Fitting a nanobody to a PPR domain protein

The surface this nanobody covers is mostly helical, with a few loop residues alongside. It mixes aromatic and aliphatic side chains with small polar ones and charges of both signs. It belongs to a PROP1-like PPR domain-containing protein from the fabid plants, and the sequence here may be just one domain.

Target: MAMASSANKKKPKNNQTPESQFSCNLNFYSKSKDLHSAISLYDTALSQSTRLNQHHFNTLLYLCSISLNDPSTKDLSLRYGFRVFDHMVSNGIKTQ

Starting nanobody: EVQLVESGGGLVQAGGSLRLSCVASGIIDSLYSMAWYRQPPGNERDWVATIARFGTSYADSVKGRFTVSRDNAKNTLYLQMNSLEPEDTATYYCWDSKNKIWGQGTLVTVSS

A model of the two together, with the target as the first chain:
């Protein structure tokens, strides 16, 4: 009874913002090295005008870089690596 | 173990449409993406489209003409191909990102 009431504090909304949901999903796909899902997540975020931060860009670029080693994903990795990099720079985010 | 079987390929005139299906023999995990690739004669396998839990992506050459979709209850991935061009001639393969497996392919031939 008393323990159930503590679950309704204002903190539950932090994980439901578009940015927070993007971070969660991106981390999952990065850990599983799933480039295909990550690029679809990225394209969806663009269509919804979701703001991305430096962590998001670094993770996407890293995933693209490691996916270059597989011939089946090399073209996709280069294509999205350039797109993501250009997007990051256009938003004034440095590559460090 | 999951196996993927593509179907729906065939001969079609330029400007025509085809719908490809990819049926999985096991349970598809909707948390992972599935994709379509194609291999034109004498060339390497090229990415075409991806469907993931939260979105889709398309190669520039097919954007606006092809639509990928998934029916998880039927363990089936679809590719609707409209406004087909001779350059779309290829063997089309289904890809499952979780198990990292390919289907056996279905041939699409687009005549001018």
């Amino acid at each position: 009874m008393a323990m159930a009431s503590s679950a309704n504090k204002k903190k539950p909304k932090n994980n439901q913002t578009p940015e927070s949901q993007f971070s969660c999903n991106l981390n999952f796909y990065s850990k599983s090295k799933d480039l295909h899902s990550a690029i679809s997540l990225y394209d969806t975020a663009l269509s919804q005008s979701t703001r991305l931060n430096q962590h998001h860009f670094n993770t996407l670029l890293y995933l693209c870089s490691i996916s270059l080693n597989d011939p089946s994903t090399k073209d996709l990795s280069l294509r999205y690596g350039f797109r993501v990099f250009d997007h990051m720079v256009s938003n004034g985010i440095k590559t460090q | 173990e999951v196996q993927l079987v593509e179907s729906g390929g065939g001969l079609v005139q330029a400007g025509g449409s085809l719908r490809l299906s990819c049926v999985a023999s096991g349970i598809i995990d909707s948390l992972y993406s599935m994709a379509w690739y194609r291999q034109p004669p004498g060339n390497e396998r090229d990415w075409v489209a991806t469907i993931a839990r939260f979105g889709t992506s398309y190669a520039d050459s097919v954007k606006g003409r092809f639509t990928v979709s998934r029916d998880n209850a039927k363990n089936t991935l679809y590719l609707q191909m409209n406004s087909l061009e001779p350059e779309d001639t290829a063997t089309y393969y289904c890809w499952d990102s979780k198990n990292k497996i390919w289907g056996q392919g279905t041939l699409v031939t687009v005549s001018s």

None of these binders has been made or tested, and every structure and binding effect is a computed prediction. Residues are numbered sequentially along each chain, not by an antibody scheme. Replacements are always in the binder, and each design is compared with the working design, the best one so far.

Are S33W and G55T together a favourable change? The binder's S33, in CDR1, hydrogen bonds to target D34 and S37 and rests against H36 and S37. G55, in CDR2, only grazes target S40 and T44.

Prediction: No, unfavourable, and the modelled complex has no reliable arrangement. Tryptophan may be too big for the space serine occupies, but threonine could also restrict the backbone at 55, so neither takes the blame alone.

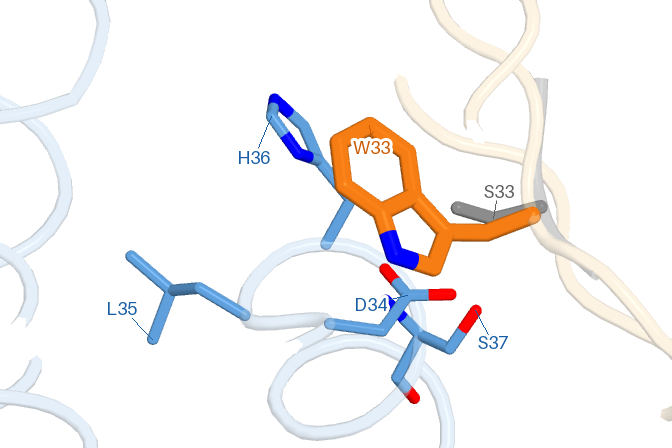
S33W laid onto the earlier design's pose near target D34, H36 and S37, with the old side chain gray, the new one orange and target residues blue. These views use one predicted model apiece and draw its polar contacts as dashes; some don't hold up in repeat predictions, and the text doesn't count them.

Is R53K tolerated without loss of affinity? The binder's R53, in CDR2, makes only glancing contact with target Y29.

Prediction: Yes, with affinity about unchanged. Lysine keeps the positive charge and brushes Y29 just as lightly, so there is probably little at stake in this pose. The working design keeps arginine.

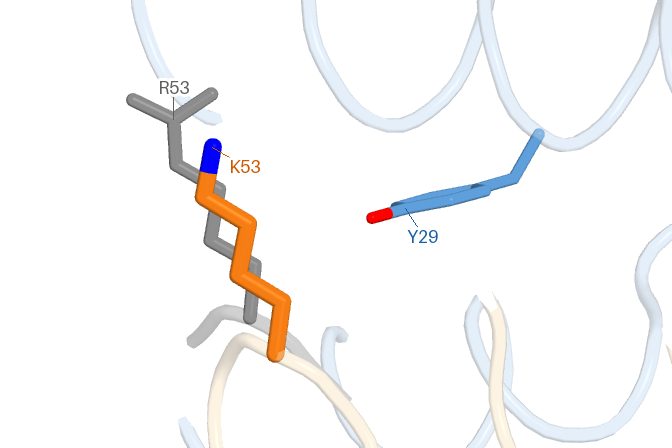
R53K beside target Y29.

True or false: S97Y changes binding very little. The binder's S97, in CDR3, sits at the edge of contact with target D34 and H36.

Prediction: False; binding deteriorates, and no dependable pose emerges. A light contact need not mean spare room, and tyrosine's ring may crowd this spot.

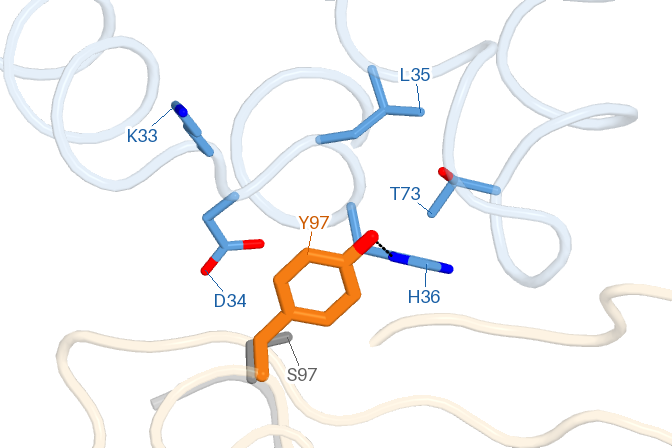
S97Y near target K33, D34, H36 and T73.

Would S57A be worth keeping? The binder's S57, in CDR2, rests on target I39 and hydrogen bonds to the backbone of I39 and S40 and the side chains of S40 and D43.

Prediction: No, binding declines, and the binder's placement becomes uncertain. Alanine is serine without the hydroxyl, which suggests that this polar group helps hold the binder in place.

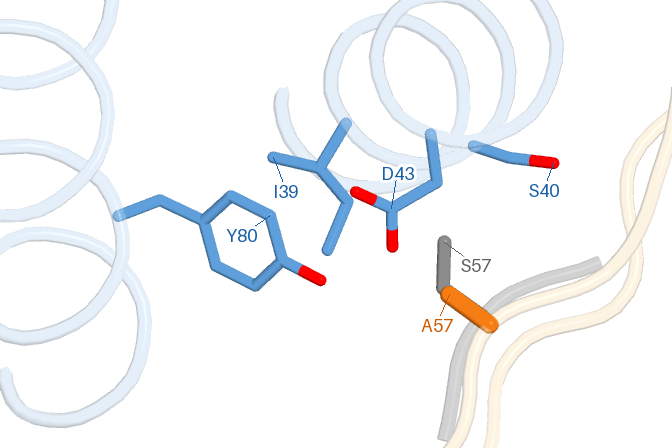
S57A with target I39, S40, D43 and Y80.

With Y32F swapped in, does the binder hold on any differently? Its Y32, in CDR1, only skims target D34 and S37.

Prediction: Yes, it holds on better. Phenylalanine packs against target F28 and D34, and the binder's S97 and the backbone of its S33 gain hydrogen bonds to D34, though S57 gives up bonds to I39 and S40. Dropping the hydroxyl probably lets the ring settle against its aromatic neighbour. Y32F joins the working design.

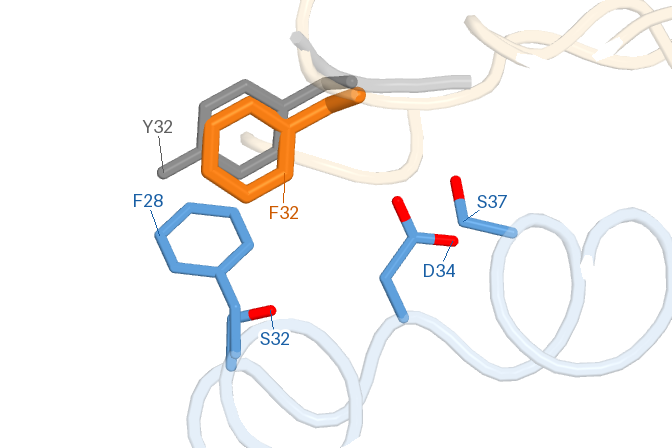
Y32F among target F28, S32, D34 and S37.

Is R53K a favourable change on this new background? The binder's R53 now hydrogen bonds to target N25.

Prediction: No, unfavourable. Lysine misses N25 and merely brushes Y29. Arginine's longer reach and branched tip seem to matter once it has a partner, which would explain why the same replacement was neutral earlier.

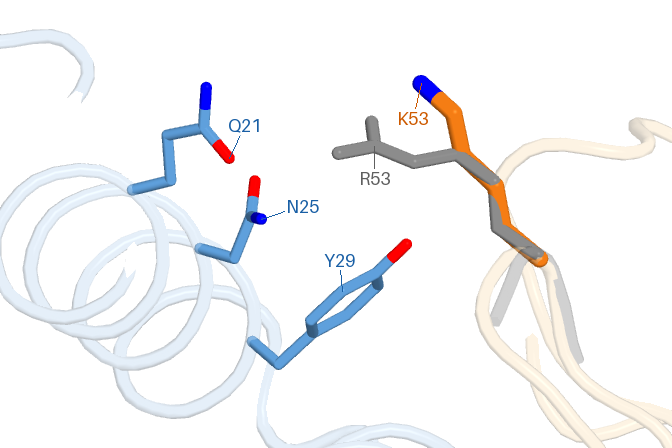
R53K near target Q21, N25 and Y29.

Is S33A tolerated without loss of affinity? The binder's S33 packs against target H36 and S37, bonds to D34 and S37 through its backbone, and bonds to D34 through its hydroxyl.

Prediction: Yes, affinity stays about the same. Alanine preserves the packing and backbone bonds, while the binder's W95 and S97 gain hydrogen bonds to target H36. The hydroxyl appears dispensable, but with no clear gain the working design retains serine.

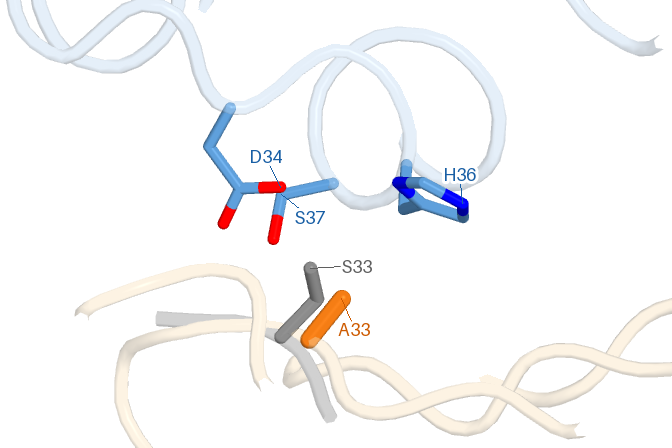
S33A with target D34, H36 and S37.

True or false: A52V with S57G changes binding very little. Both sit in CDR2, where A52 lightly touches target S37 and S40, and S57 now only grazes target D43.

Prediction: False; binding deteriorates sharply, with no trustworthy pose. Branched valine may crowd the target helix, while glycine removes a hydroxyl and loosens the backbone. Their effects cannot be separated here.

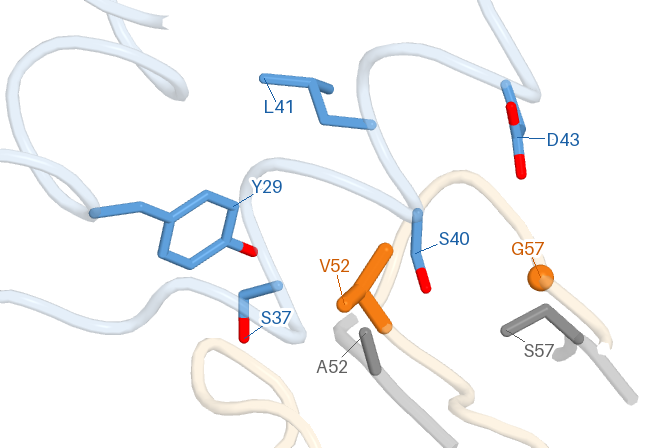
A52V and S57G near target S37, S40, L41 and D43.

Would R53T and F54W together be worth keeping? The binder's R53 hydrogen bonds to target N25, and its CDR2 neighbour F54 lies against N25, Y29 and L41.

Prediction: No, binding declines steeply, and the binder finds no convincing position. Threonine is probably too short to reach N25, and tryptophan may overfill the site that phenylalanine occupies. Either could be responsible.

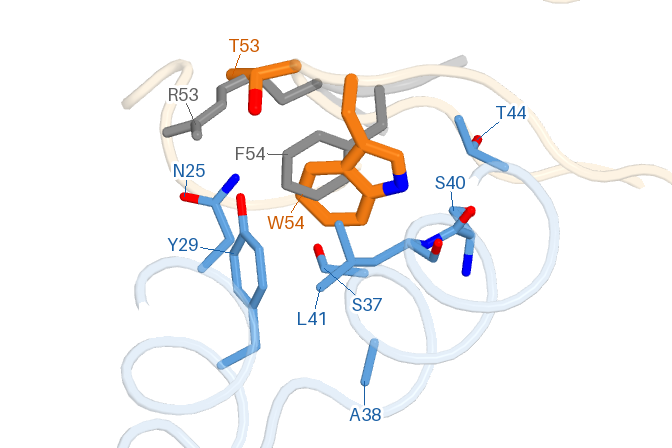
R53T and F54W near target N25, Y29, L41 and T44.

If we swap in T50L, does the binder hold on any differently? Its T50, in CDR2, packs against target H36.

Prediction: Yes, it loses much of its hold. Yet leucine keeps the H36 contact and also reaches target I39 and S40. These contacts do not explain the loss, and they show that touching more of the target is no guarantee of improvement.

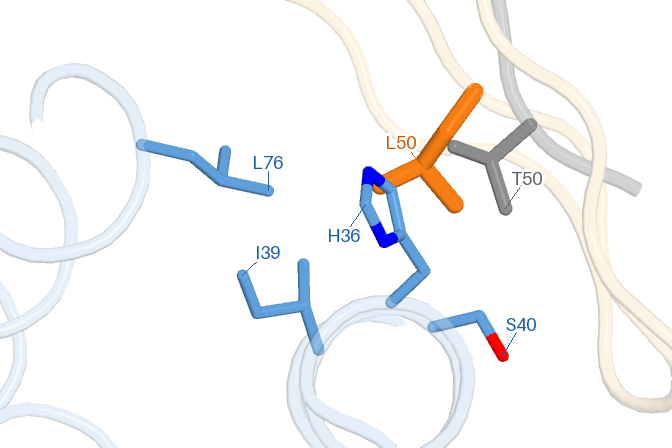
T50L with target H36, I39, S40 and L76.

Is S33E a favourable change? The binder's S33 still sits against target H36 and S37 and hydrogen bonds to D34 and S37.

Prediction: No, strongly unfavourable, and the pose is unresolved. Glutamate brings a longer side chain and a negative charge next to the target's acidic D34, so crowding and repulsion are both plausible causes.

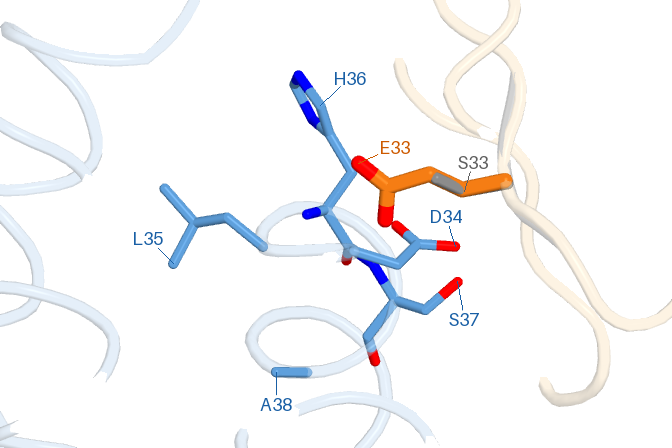
S33E laid onto the earlier design's pose near target D34, H36 and S37.

Are L31I and A35G tolerated together without loss of affinity? In CDR1, the binder's L31 makes a backbone hydrogen bond to target Y29, and A35 packs against target H36.

Prediction: No, a great deal of affinity is lost. Isoleucine keeps the Y29 bond and adds packing on target F28, but glycine makes no lasting contact, and the binder's S33 lets go of D34 and H36. Weaker support around H36 is a possible cause, though neither replacement is tried alone.

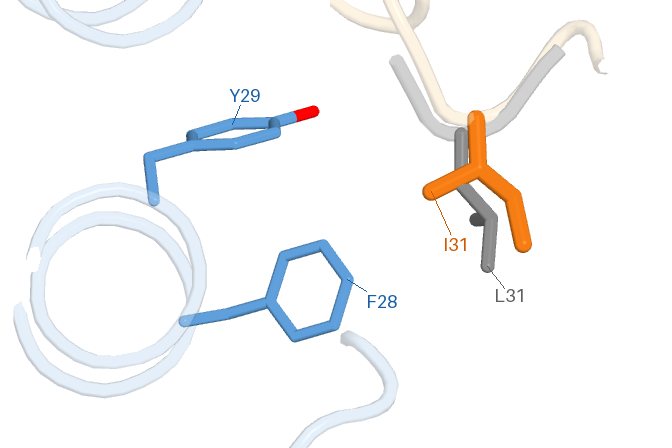
L31I beside target F28 and Y29.

True or false: combining S33A and T50L changes binding very little. The binder's S33 bonds to target D34 and S37, and both S33 and T50 pack against H36.

Prediction: False; binding improves greatly. Alanine keeps the packing and backbone bonds, and leucine spans target H36, I39 and S40. In the framework, the binder's Y37 trades packing on H36 for T73, while W47 gains a backbone bond to D75 and packs on Y80.

Alone, S33A is neutral and T50L is very harmful in the predictions, so the gain belongs to the pair. Perhaps trimming residue 33 lets the binder shift enough to seat leucine on the same histidine. Both enter the working design.

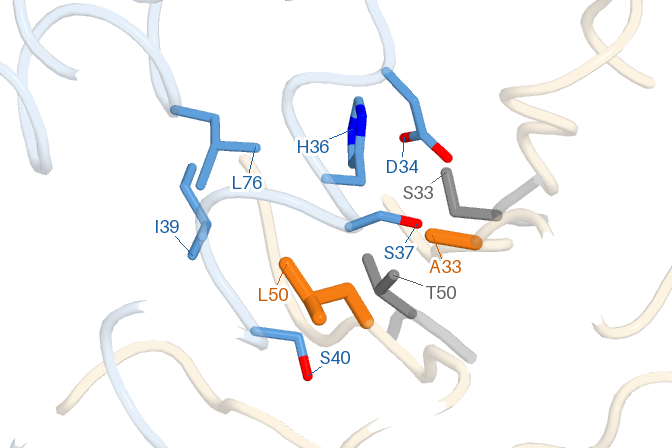
S33A and T50L with target D34, H36, S37, I39 and S40.

Would A33L with S57Q be worth keeping? The binder's A33 nestles against target H36 and S37, with backbone bonds to D34 and S37, and S57 hydrogen bonds to target D43.

Prediction: No, binding falls a long way, and no clear pose remains. Leucine's bulk fits the pattern of trouble with large residues at 33, but glutamine may also be too long to reproduce serine's bond.

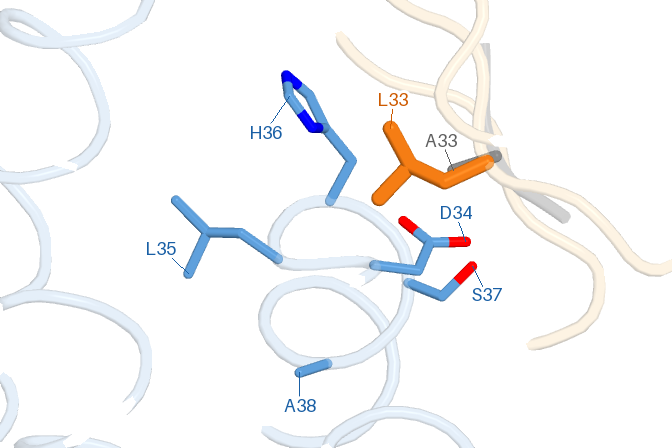
A33L laid onto the earlier design's pose near target D34, H36 and S37.

With A33S and F54V swapped in, does the binder hold on any differently? Its A33 rests on target H36 and S37. F54 packs against target N25, Y29, S40 and L41, and its backbone bonds to T44.

Prediction: Yes, its hold is far weaker and its position uncertain. Valine probably cannot cover what the ring does. However, this design also restores the pairing of S33 with L50 that fared badly before, so F54V need not be the cause.

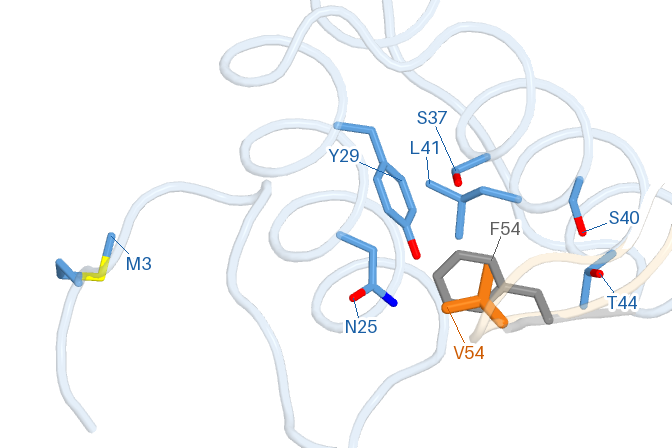
F54V near target N25, Y29, S40, L41 and T44.

Is S97N a favourable change? The binder's S97 now hydrogen bonds to target D34 and H36.

Prediction: No, unfavourable. Asparagine keeps these bonds and adds packing on H36, but the binder's L31 and F32 lose contact with target F28, and L31 loses its bond to Y29. Binder K63 also moves close to the like charge of target R83. The larger side chain may nudge the binder out of position.

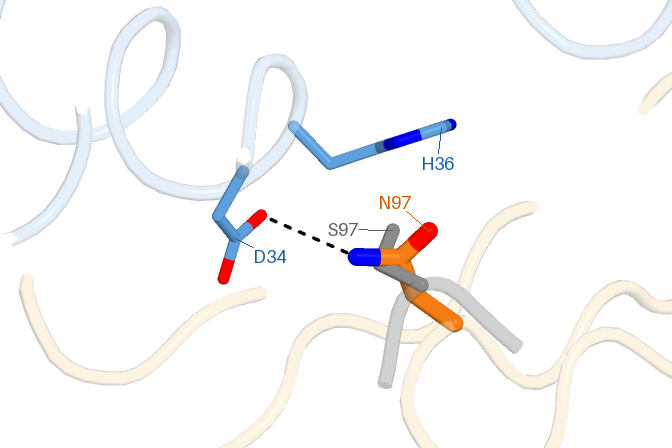
S97N beside target D34 and H36.

Is A52G tolerated without loss of affinity? The binder's A52 packs against target S37.

Prediction: Yes, and affinity even improves. Glycine itself only grazes target S40, but the binder's L50 gains packing on L76 and F54 on T44. CDR1 gives up some contact, including A33's backbone bond to D34. Removing the methyl group may let CDR2 settle closer to the target, and A52G is carried forward.

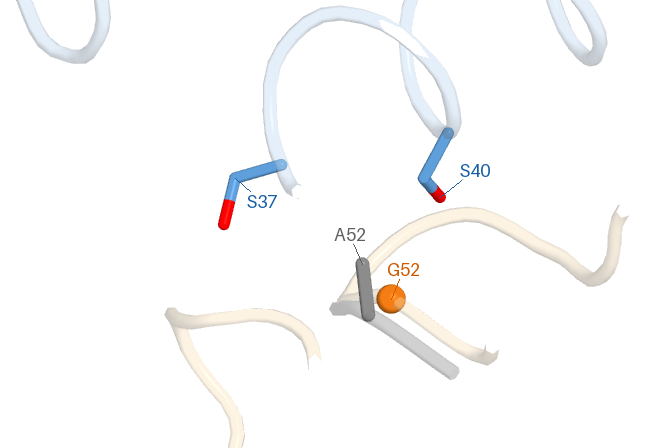
A52G beside target S37 and S40.

The best design overall carries Y32F, S33A, T50L and A52G. It is predicted to bind far better than the starting nanobody, and its interface is modelled with confidence.

Final nanobody: EVQLVESGGGLVQAGGSLRLSCVASGIIDSLFAMAWYRQPPGNERDWVALIGRFGTSYADSVKGRFTVSRDNAKNTLYLQMNSLEPEDTATYYCWDSKNKIWGQGTLVTVSS

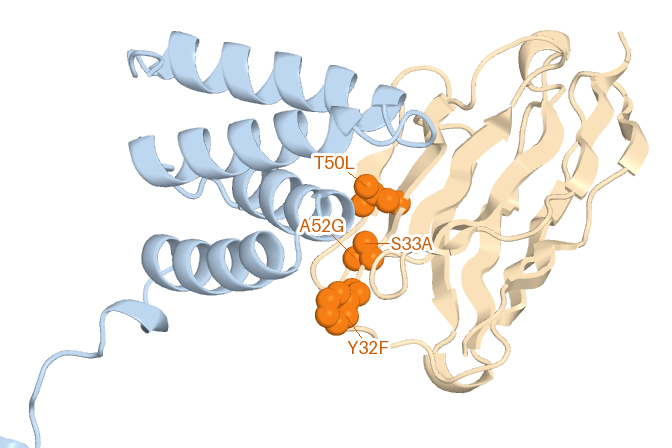
The final complex, with the target pale blue, the binder pale orange and side chains that differ from the start as orange spheres.

What does this target want from a binder? The predictions favor small residues close to its H36 and S37, with larger hydrophobic ones around them. On the binder, that means alanine at 33 and glycine at 52, phenylalanine at 32 against target F28 and Y29, and leucine at 50 across H36, I39, S40 and L76. That leucine helps only in company with A33. F54 covers target N25, Y29, L41 and T44, although its replacements are never tried alone.

The predictions also favor serine at 57 facing target D43, serine at 97 facing D34, and arginine at 53 when it can reach N25. The binder's Y37 and W95 hydrogen bond to H36, and W47 lies against L76, R79 and Y80, but these positions are never varied.

The changes to avoid, on these predictions, are bulk or negative charge at 33, larger side chains at 97, loss of the hydroxyl at 57, and leucine at 50 while serine remains at 33.